The binder, a nanobody, covers a patch of a DsrE family protein from an unclassified Caldivirga where a helix runs into a loop. Leucines lie there among lysines and aspartates, and the loop exposes backbone for hydrogen bonding. All structures and binding effects here are computed rather than measured, and may be mistaken.

Target sequence: MVKVLFLIMSGDQKMDLALRMAAASVANKRFDDLKVIFFGPSQERLLNLQGQAKEDFDMLLKSGNVDSACVNYAKGKGIDSSLLKLKLDLKPAGDRLAYYVNNGYQVLTF

Starting binder: QVQLVESGGGLVQAGGSLRLSCAASGSEFRFSLMGWYRQAPGKQRELVAAISSSGGTVYADSVKGRFTLSRDNAKNTVYLQMNSLKPEDTAVYYCNVNGGEKYWGQGTQVTVSS

Modelled complex:
Amino acid sequence: MVKVLFLIMSGDQKMDLALRMAAASVANKRFDDLKVIFFGPSQERLLNLQGQAKEDFDMLLKSGNVDSACVNYAKGKGIDSSLLKLKLDLKPAGDRLAYYVNNGYQVLTF
Amino acid sequence: QVQLVESGGGLVQAGGSLRLSCAASGSEFRFSLMGWYRQAPGKQRELVAAISSSGGTVYADSVKGRFTLSRDNAKNTVYLQMNSLKPEDTAVYYCNVNGGEKYWGQGTQVTVSS
């Protein structure tokens, strides 16, 4: 049984597909655990997410499958307050990536 | 599972102060986003303030400069200091962890009289 981390960096349709796959994987219990970290351009796209991708993000957040978005990137772009309003925690992405890798998660990047 | 205990609500005159507390138990509090939300009768629940696990804060525009959110990781508690209260601050205030839908407890009533 595998634990996975979705590291979502892309701020385009690749992110939307990653969210769709993550939400479906959680619903179908494909993994022992699935966590999501947003790092980089994906954090900006979160602010304008619509349709199915928004529904998938909201479901993942509500079910406890979203770890965080990167605090340093968010501050650098001036979007940290906006992301907190989405109920998304902000953490140092490097520390969180290391935590999951050291705890046996396989990393999938998008 | 996180268990949340909200306290500190009450009746206060306009211009007065209250301090709300939310004690969390049974979880990794210091690694969680903590927030206060409020709901007035006939209105949607709205964010009042949130504090990230990294210590950053966000406030609703209507409360900026009057409310201060803090966390004490040693006590697994968040505090909402509410100063210069106005009648429009009257609502039930809810503490929430990571925005989870199931963790909307009973809340604590804040009533501000003129």

Numbering is sequential along each chain, not by an antibody scheme. At the start, the binder's CDR1 and CDR2 hold the loop: Phe31 hydrogen-bonds to target Lys91, Leu33 and Ser53 to target Asp89, and Ser54 to target Leu90. Binder Leu47 and Val58 rest on the helix. Each trial is compared with the parent sequence, the best design up to that point.

Let's talk about Ser54Trp in CDR2. It is predicted to hurt binding. The serine hydrogen-bonds to the backbone of target Leu90, while the variant has no reliable pose. Tryptophan lacks the hydroxyl and may be too bulky here.

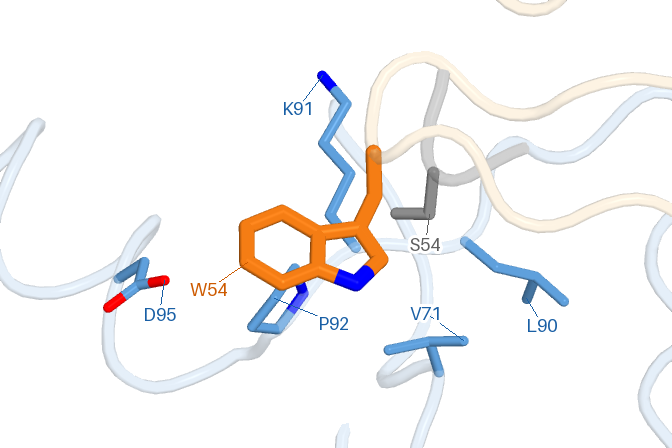
Ser54Trp near target Val71 and Leu90, with the old side chain gray, the new one orange and target residues blue. Here and below, any dashes link polar atoms that lie close in one sampled model; a bond that most other predictions lack is treated as absent in the text.

Carrying Ser32Tyr + Ser52Met + Glu101Gln, the binder is predicted to bind worse than the parent sequence. Both serines only brush the target, and Glu101 forms a salt bridge with target Lys62. The variant cannot be placed confidently; added bulk or lost charge could be responsible.

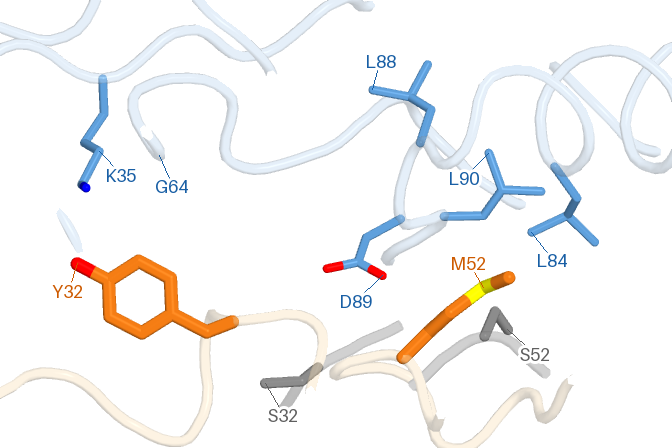
Ser52Met and Ser32Tyr near target Leu84, Asp89 and Leu90.

So, Gly56Val versus the parent sequence: the variant binds tighter in the model and is kept. This CDR2 glycine grazes target Leu84, whereas valine lies against target Asp80, Leu84 and Leu90. Covering those leucines apparently outweighs two losses: binder Leu33's backbone bond to target Asp89 and binder Tyr37's contact with target Lys87.

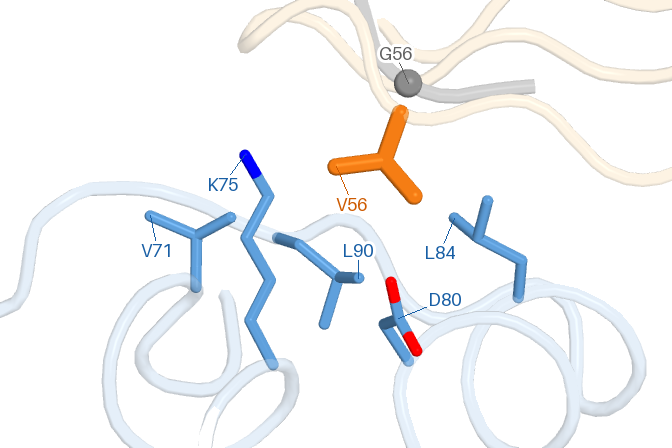
Gly56Val near target Asp80, Leu84 and Leu90.

Consider Phe31His + Ser32Arg + Ser52Phe. It hurts predicted binding badly. Beforehand, Phe31's backbone bonds to target Lys91, Ser32 skims target Asp89, and Ser52 sits against target Leu84. No dependable pose emerges afterward. Crowding at binder position 52 is plausible, though this trial cannot separate the mutations.

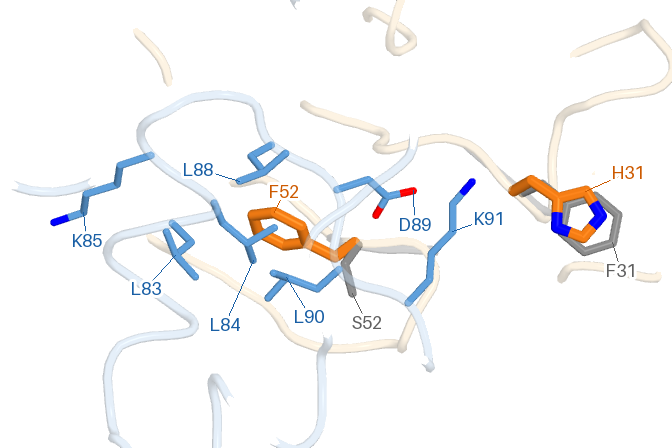
Ser52Phe and Phe31His, laid onto the earlier pose, near target Leu84, Asp89 and Lys91.

With Ser52Ala, the binder is expected to bind much like the parent sequence, which stays. Contact with target Leu84 loosens, while binder Leu33 regains its bond to target Asp89 and binder Glu101 pairs with target Lys62. The serine hydroxyl seems dispensable.

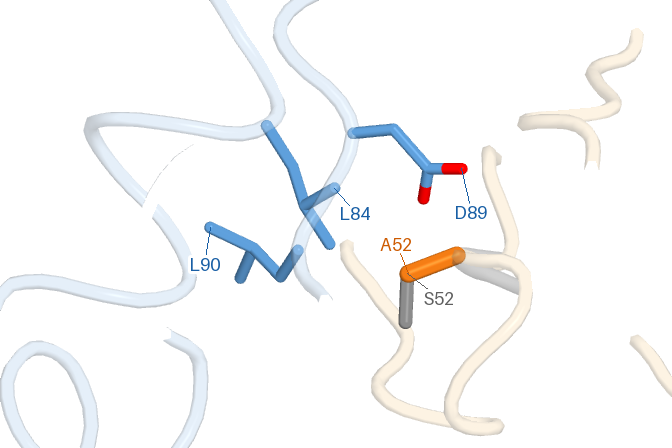
Ser52Ala near target Leu84, Asp89 and Leu90.

Val58Ala versus the parent sequence: the variant is predicted to bind tighter and is carried forward. Both side chains at this CDR2 position rest on target Ser81, Leu84 and Lys85, but binder Tyr59 now adds a backbone hydrogen bond to that lysine. The smaller alanine may let the strand settle closer to the helix.

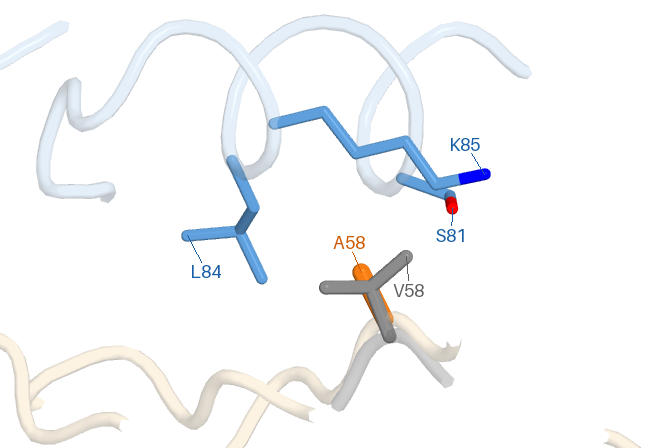
Val58Ala near target Ser81, Leu84 and Lys85.

Let's turn to Gly99Phe in CDR3. It weakens modelled binding. Glycine has no lasting contact, whereas the ring leans on target Lys87. That added contact does not explain the loss.

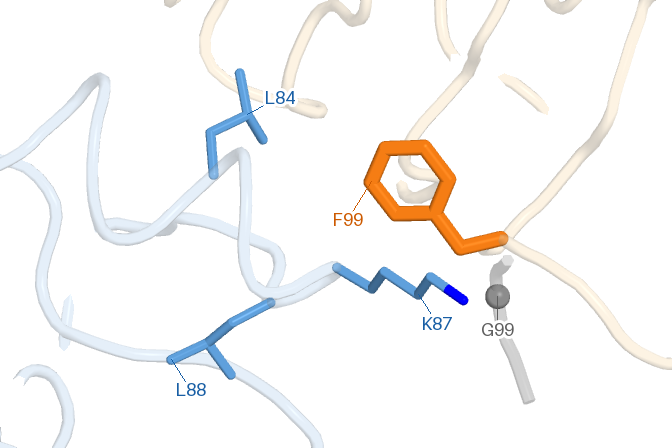
Gly99Phe near target Leu84 and Lys87, with the old binder laid onto the new pose.

Carrying Ser52Phe alone, the binder is predicted to bind far worse than the parent sequence. Serine fits against target Leu84 and Leu90, and the variant finds no convincing pose. Although those neighbours are hydrophobic, there is probably no room for a ring.

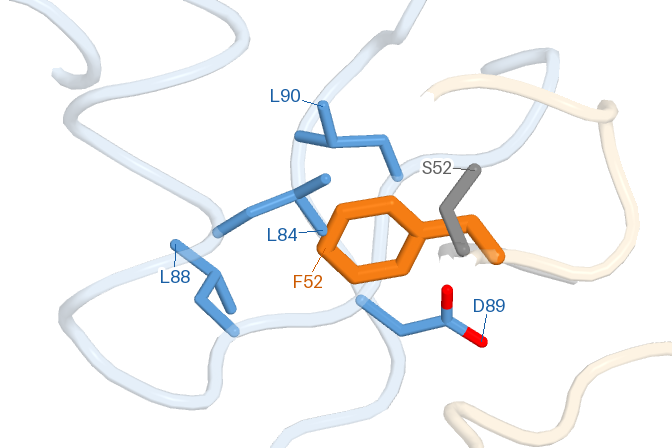
Ser52Phe, laid onto the earlier pose, near target Leu84 and Leu90.

So, Ser53Pro against the parent sequence: computed binding is far weaker. Serine hydrogen-bonds to target Asp89 through both backbone and side chain. Proline has neither an amide hydrogen nor a hydroxyl, and it restricts the backbone, which may be why the variant cannot be placed reliably.

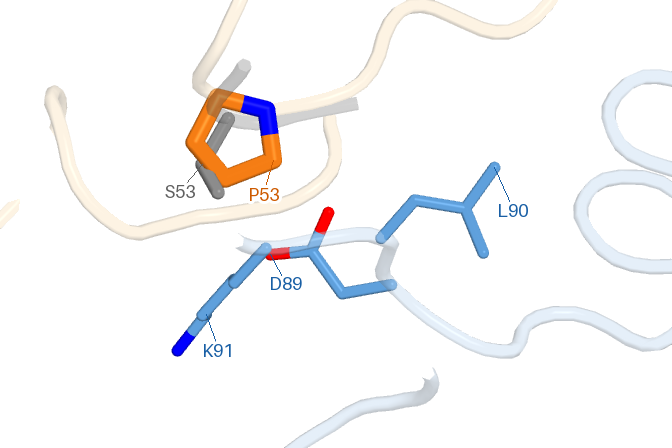
Ser53Pro, laid onto the earlier pose, near target Asp89, Leu90 and Lys91.

Take Lys102Arg in CDR3. It leaves predicted binding about the same and is not kept. Neither of these positively charged side chains makes steady contact with the target.

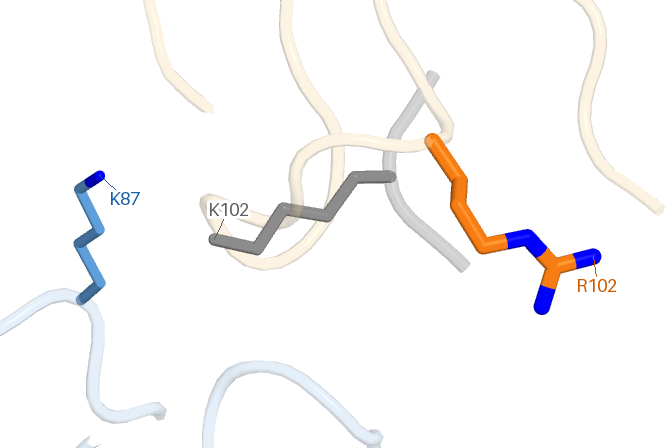
Lys102Arg with target Lys87.

Carrying Leu33Ala + Ser54Thr + Gly99Phe, the binder is predicted to bind better and becomes the parent sequence. Leu33 contacts target Leu84, Lys87 and Asp89; alanine touches only Asp89 and loses the backbone bond to it. Phe99 now covers target Leu84 and Lys87, where glycine had no steady hold, and Thr54 preserves the bond to target Leu90's backbone. Binder Thr57 gains a backbone bond to target Ser81, and binder Asp61 a salt bridge with target Lys85.

Since Gly99Phe alone is unfavourable, its context seems to matter. Trimming Leu33 may free space for the ring to reach target Leu84, but no variant isolates that pair from Ser54Thr.

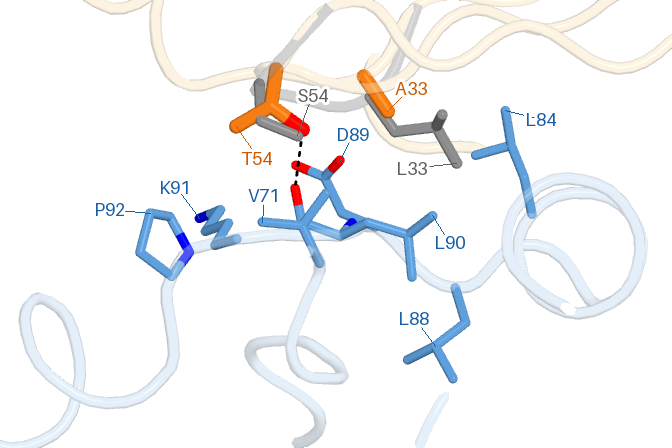
Ser54Thr and Leu33Ala near target Val71, Leu84, Asp89 and Leu90.

Arg30Ser + Met34Val + Ser52Ala versus the parent sequence: they bind about equally in the model, so nothing is carried forward. Binder positions 30 and 34 lack steady target contacts before and after, and Ala52 meets target Leu84 as serine does. New contacts from binder Leu47 and Glu101 to target Lys87 bring no evident net gain.

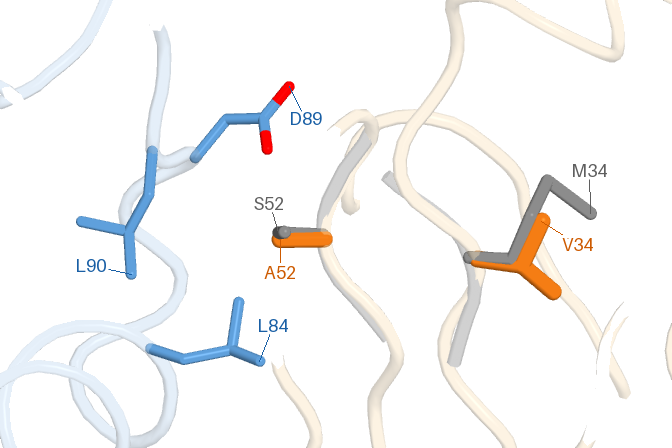
Ser52Ala and Met34Val with target Leu84, Asp89 and Leu90.

Let's talk about Arg30Ser + Phe31Asp + Ser32Asn in CDR1. The set helps predicted binding and is kept. Binder position 30 still has no steady contact, and position 32 still grazes target Asp89. Phe31 by now only brushes target Asp89 and Lys91, whereas Asp31 restores the backbone bond to that lysine. A more negative loop may suit this lysine-rich surface, though no single mutation can be credited.

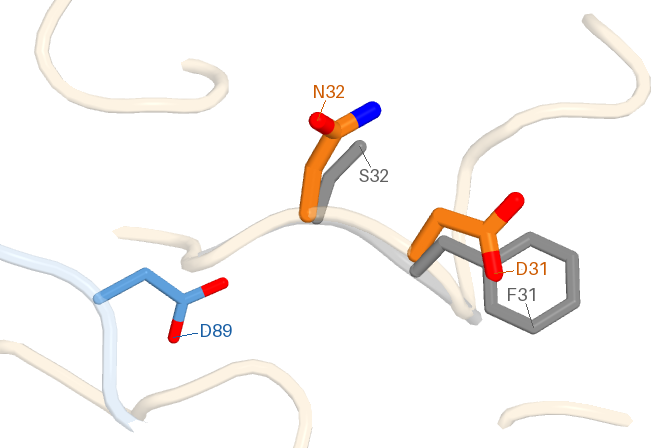
Phe31Asp and Ser32Asn near target Asp89.

With Ser52Arg, the binder is expected to bind far worse than the parent sequence. Serine's snug contact with target Leu84 gives way to an uncertain pose. Like phenylalanine, arginine is probably too large, and it may also bury a charge.

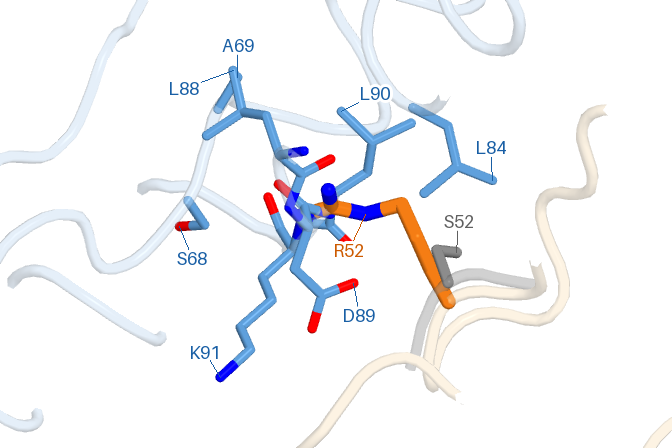
Ser52Arg, laid onto the earlier pose, near target Leu84, Asp89 and Leu90.

So, Tyr59Glu versus the parent sequence: predicted binding is about the same, and tyrosine stays. Either residue bonds to target Lys85 through its own backbone, which likely makes the side chain unimportant.

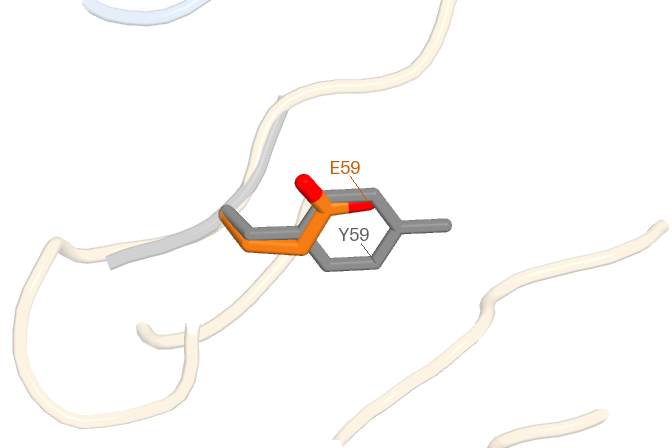
Tyr59Glu, with no target residue close enough to draw.

Consider Lys102Ser. It makes little difference to computed binding and is not adopted. Neither residue engages the target consistently, so length and charge seem to matter little here.

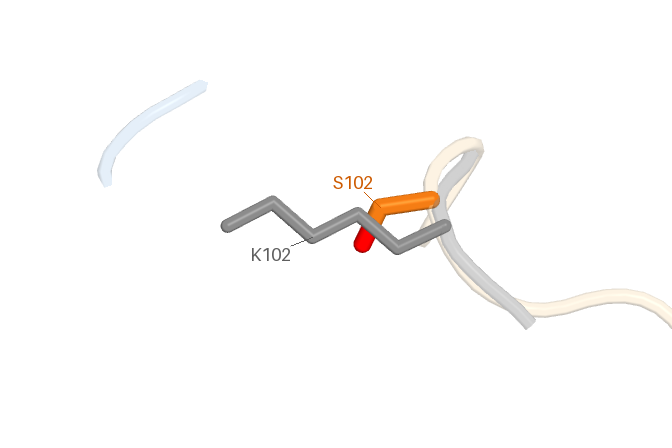
Lys102Ser, with no target residue near enough to show.

Carrying Asn32Phe + Ser53Asn + Thr54Arg, the binder is predicted to bind far worse than the parent sequence. Asn32 skims target Asp89, Ser53 hydrogen-bonds to it, and Thr54 touches target Val71 while bonding to target Leu90. The variant has no trustworthy pose. Replacing both small hydroxyl side chains is a likely cause, but the effects cannot be separated.

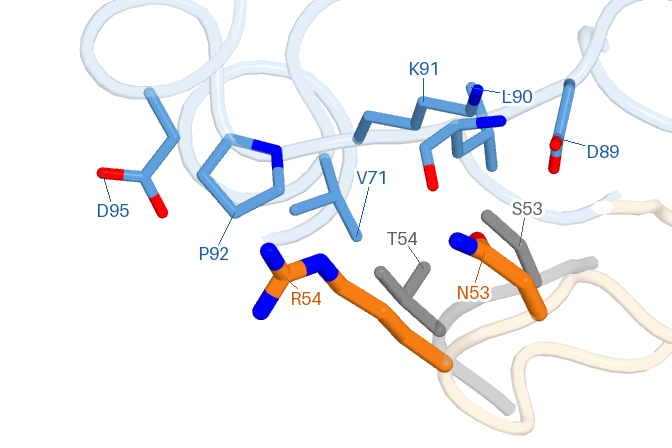
Ser53Asn and Thr54Arg, laid onto the earlier pose, near target Val71, Asp89 and Leu90.

The best design overall carries Arg30Ser + Phe31Asp + Ser32Asn + Leu33Ala + Ser54Thr + Gly56Val + Val58Ala + Gly99Phe. It is predicted to bind far better than the starting binder, with a confidently modelled interface.

Final binder: QVQLVESGGGLVQAGGSLRLSCAASGSEFSDNAMGWYRQAPGKQRELVAAISSTGVTAYADSVKGRFTLSRDNAKNTVYLQMNSLKPEDTAVYYCNVNFGEKYWGQGTQVTVSS

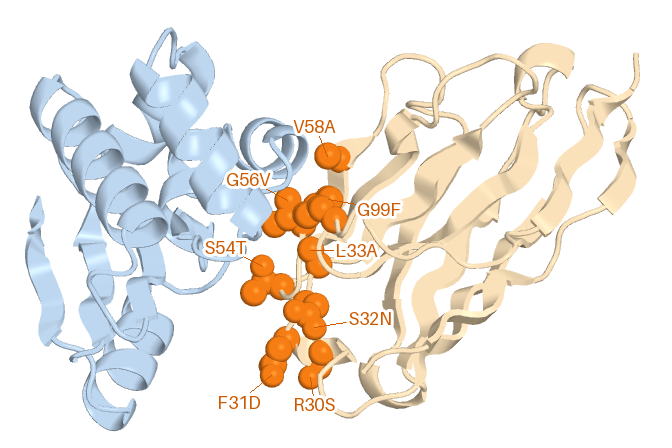
The whole final complex, with the target pale blue, the binder pale orange and side chains that differ from the start as orange spheres.

The predictions favour an interface carried by compact CDR2 residues. Against the target loop, they favour small hydroxyl side chains: Ser53 for target Asp89, and threonine or serine at 54 for target Leu90's backbone. Against the helix, they favour a modest hydrophobic residue such as valine at binder position 56, alanine at 58, and serine or alanine at 52, beside target Leu84.

Around this core, the backbones of binder Asp31, Ala33, Thr57 and Tyr59 bond to target Lys91, Asp89, Ser81 and Lys85, respectively, while binder Asp61 and Glu101 form salt bridges with target Lys85 and Lys87. Phenylalanine at binder position 99 appears in an improved design only alongside Ala33 and Thr54, and the substitutions tried at 59 and 102 matter little. The predictions argue against bulky residues at 52 or 54, proline at 53, and adding Phe99 on its own.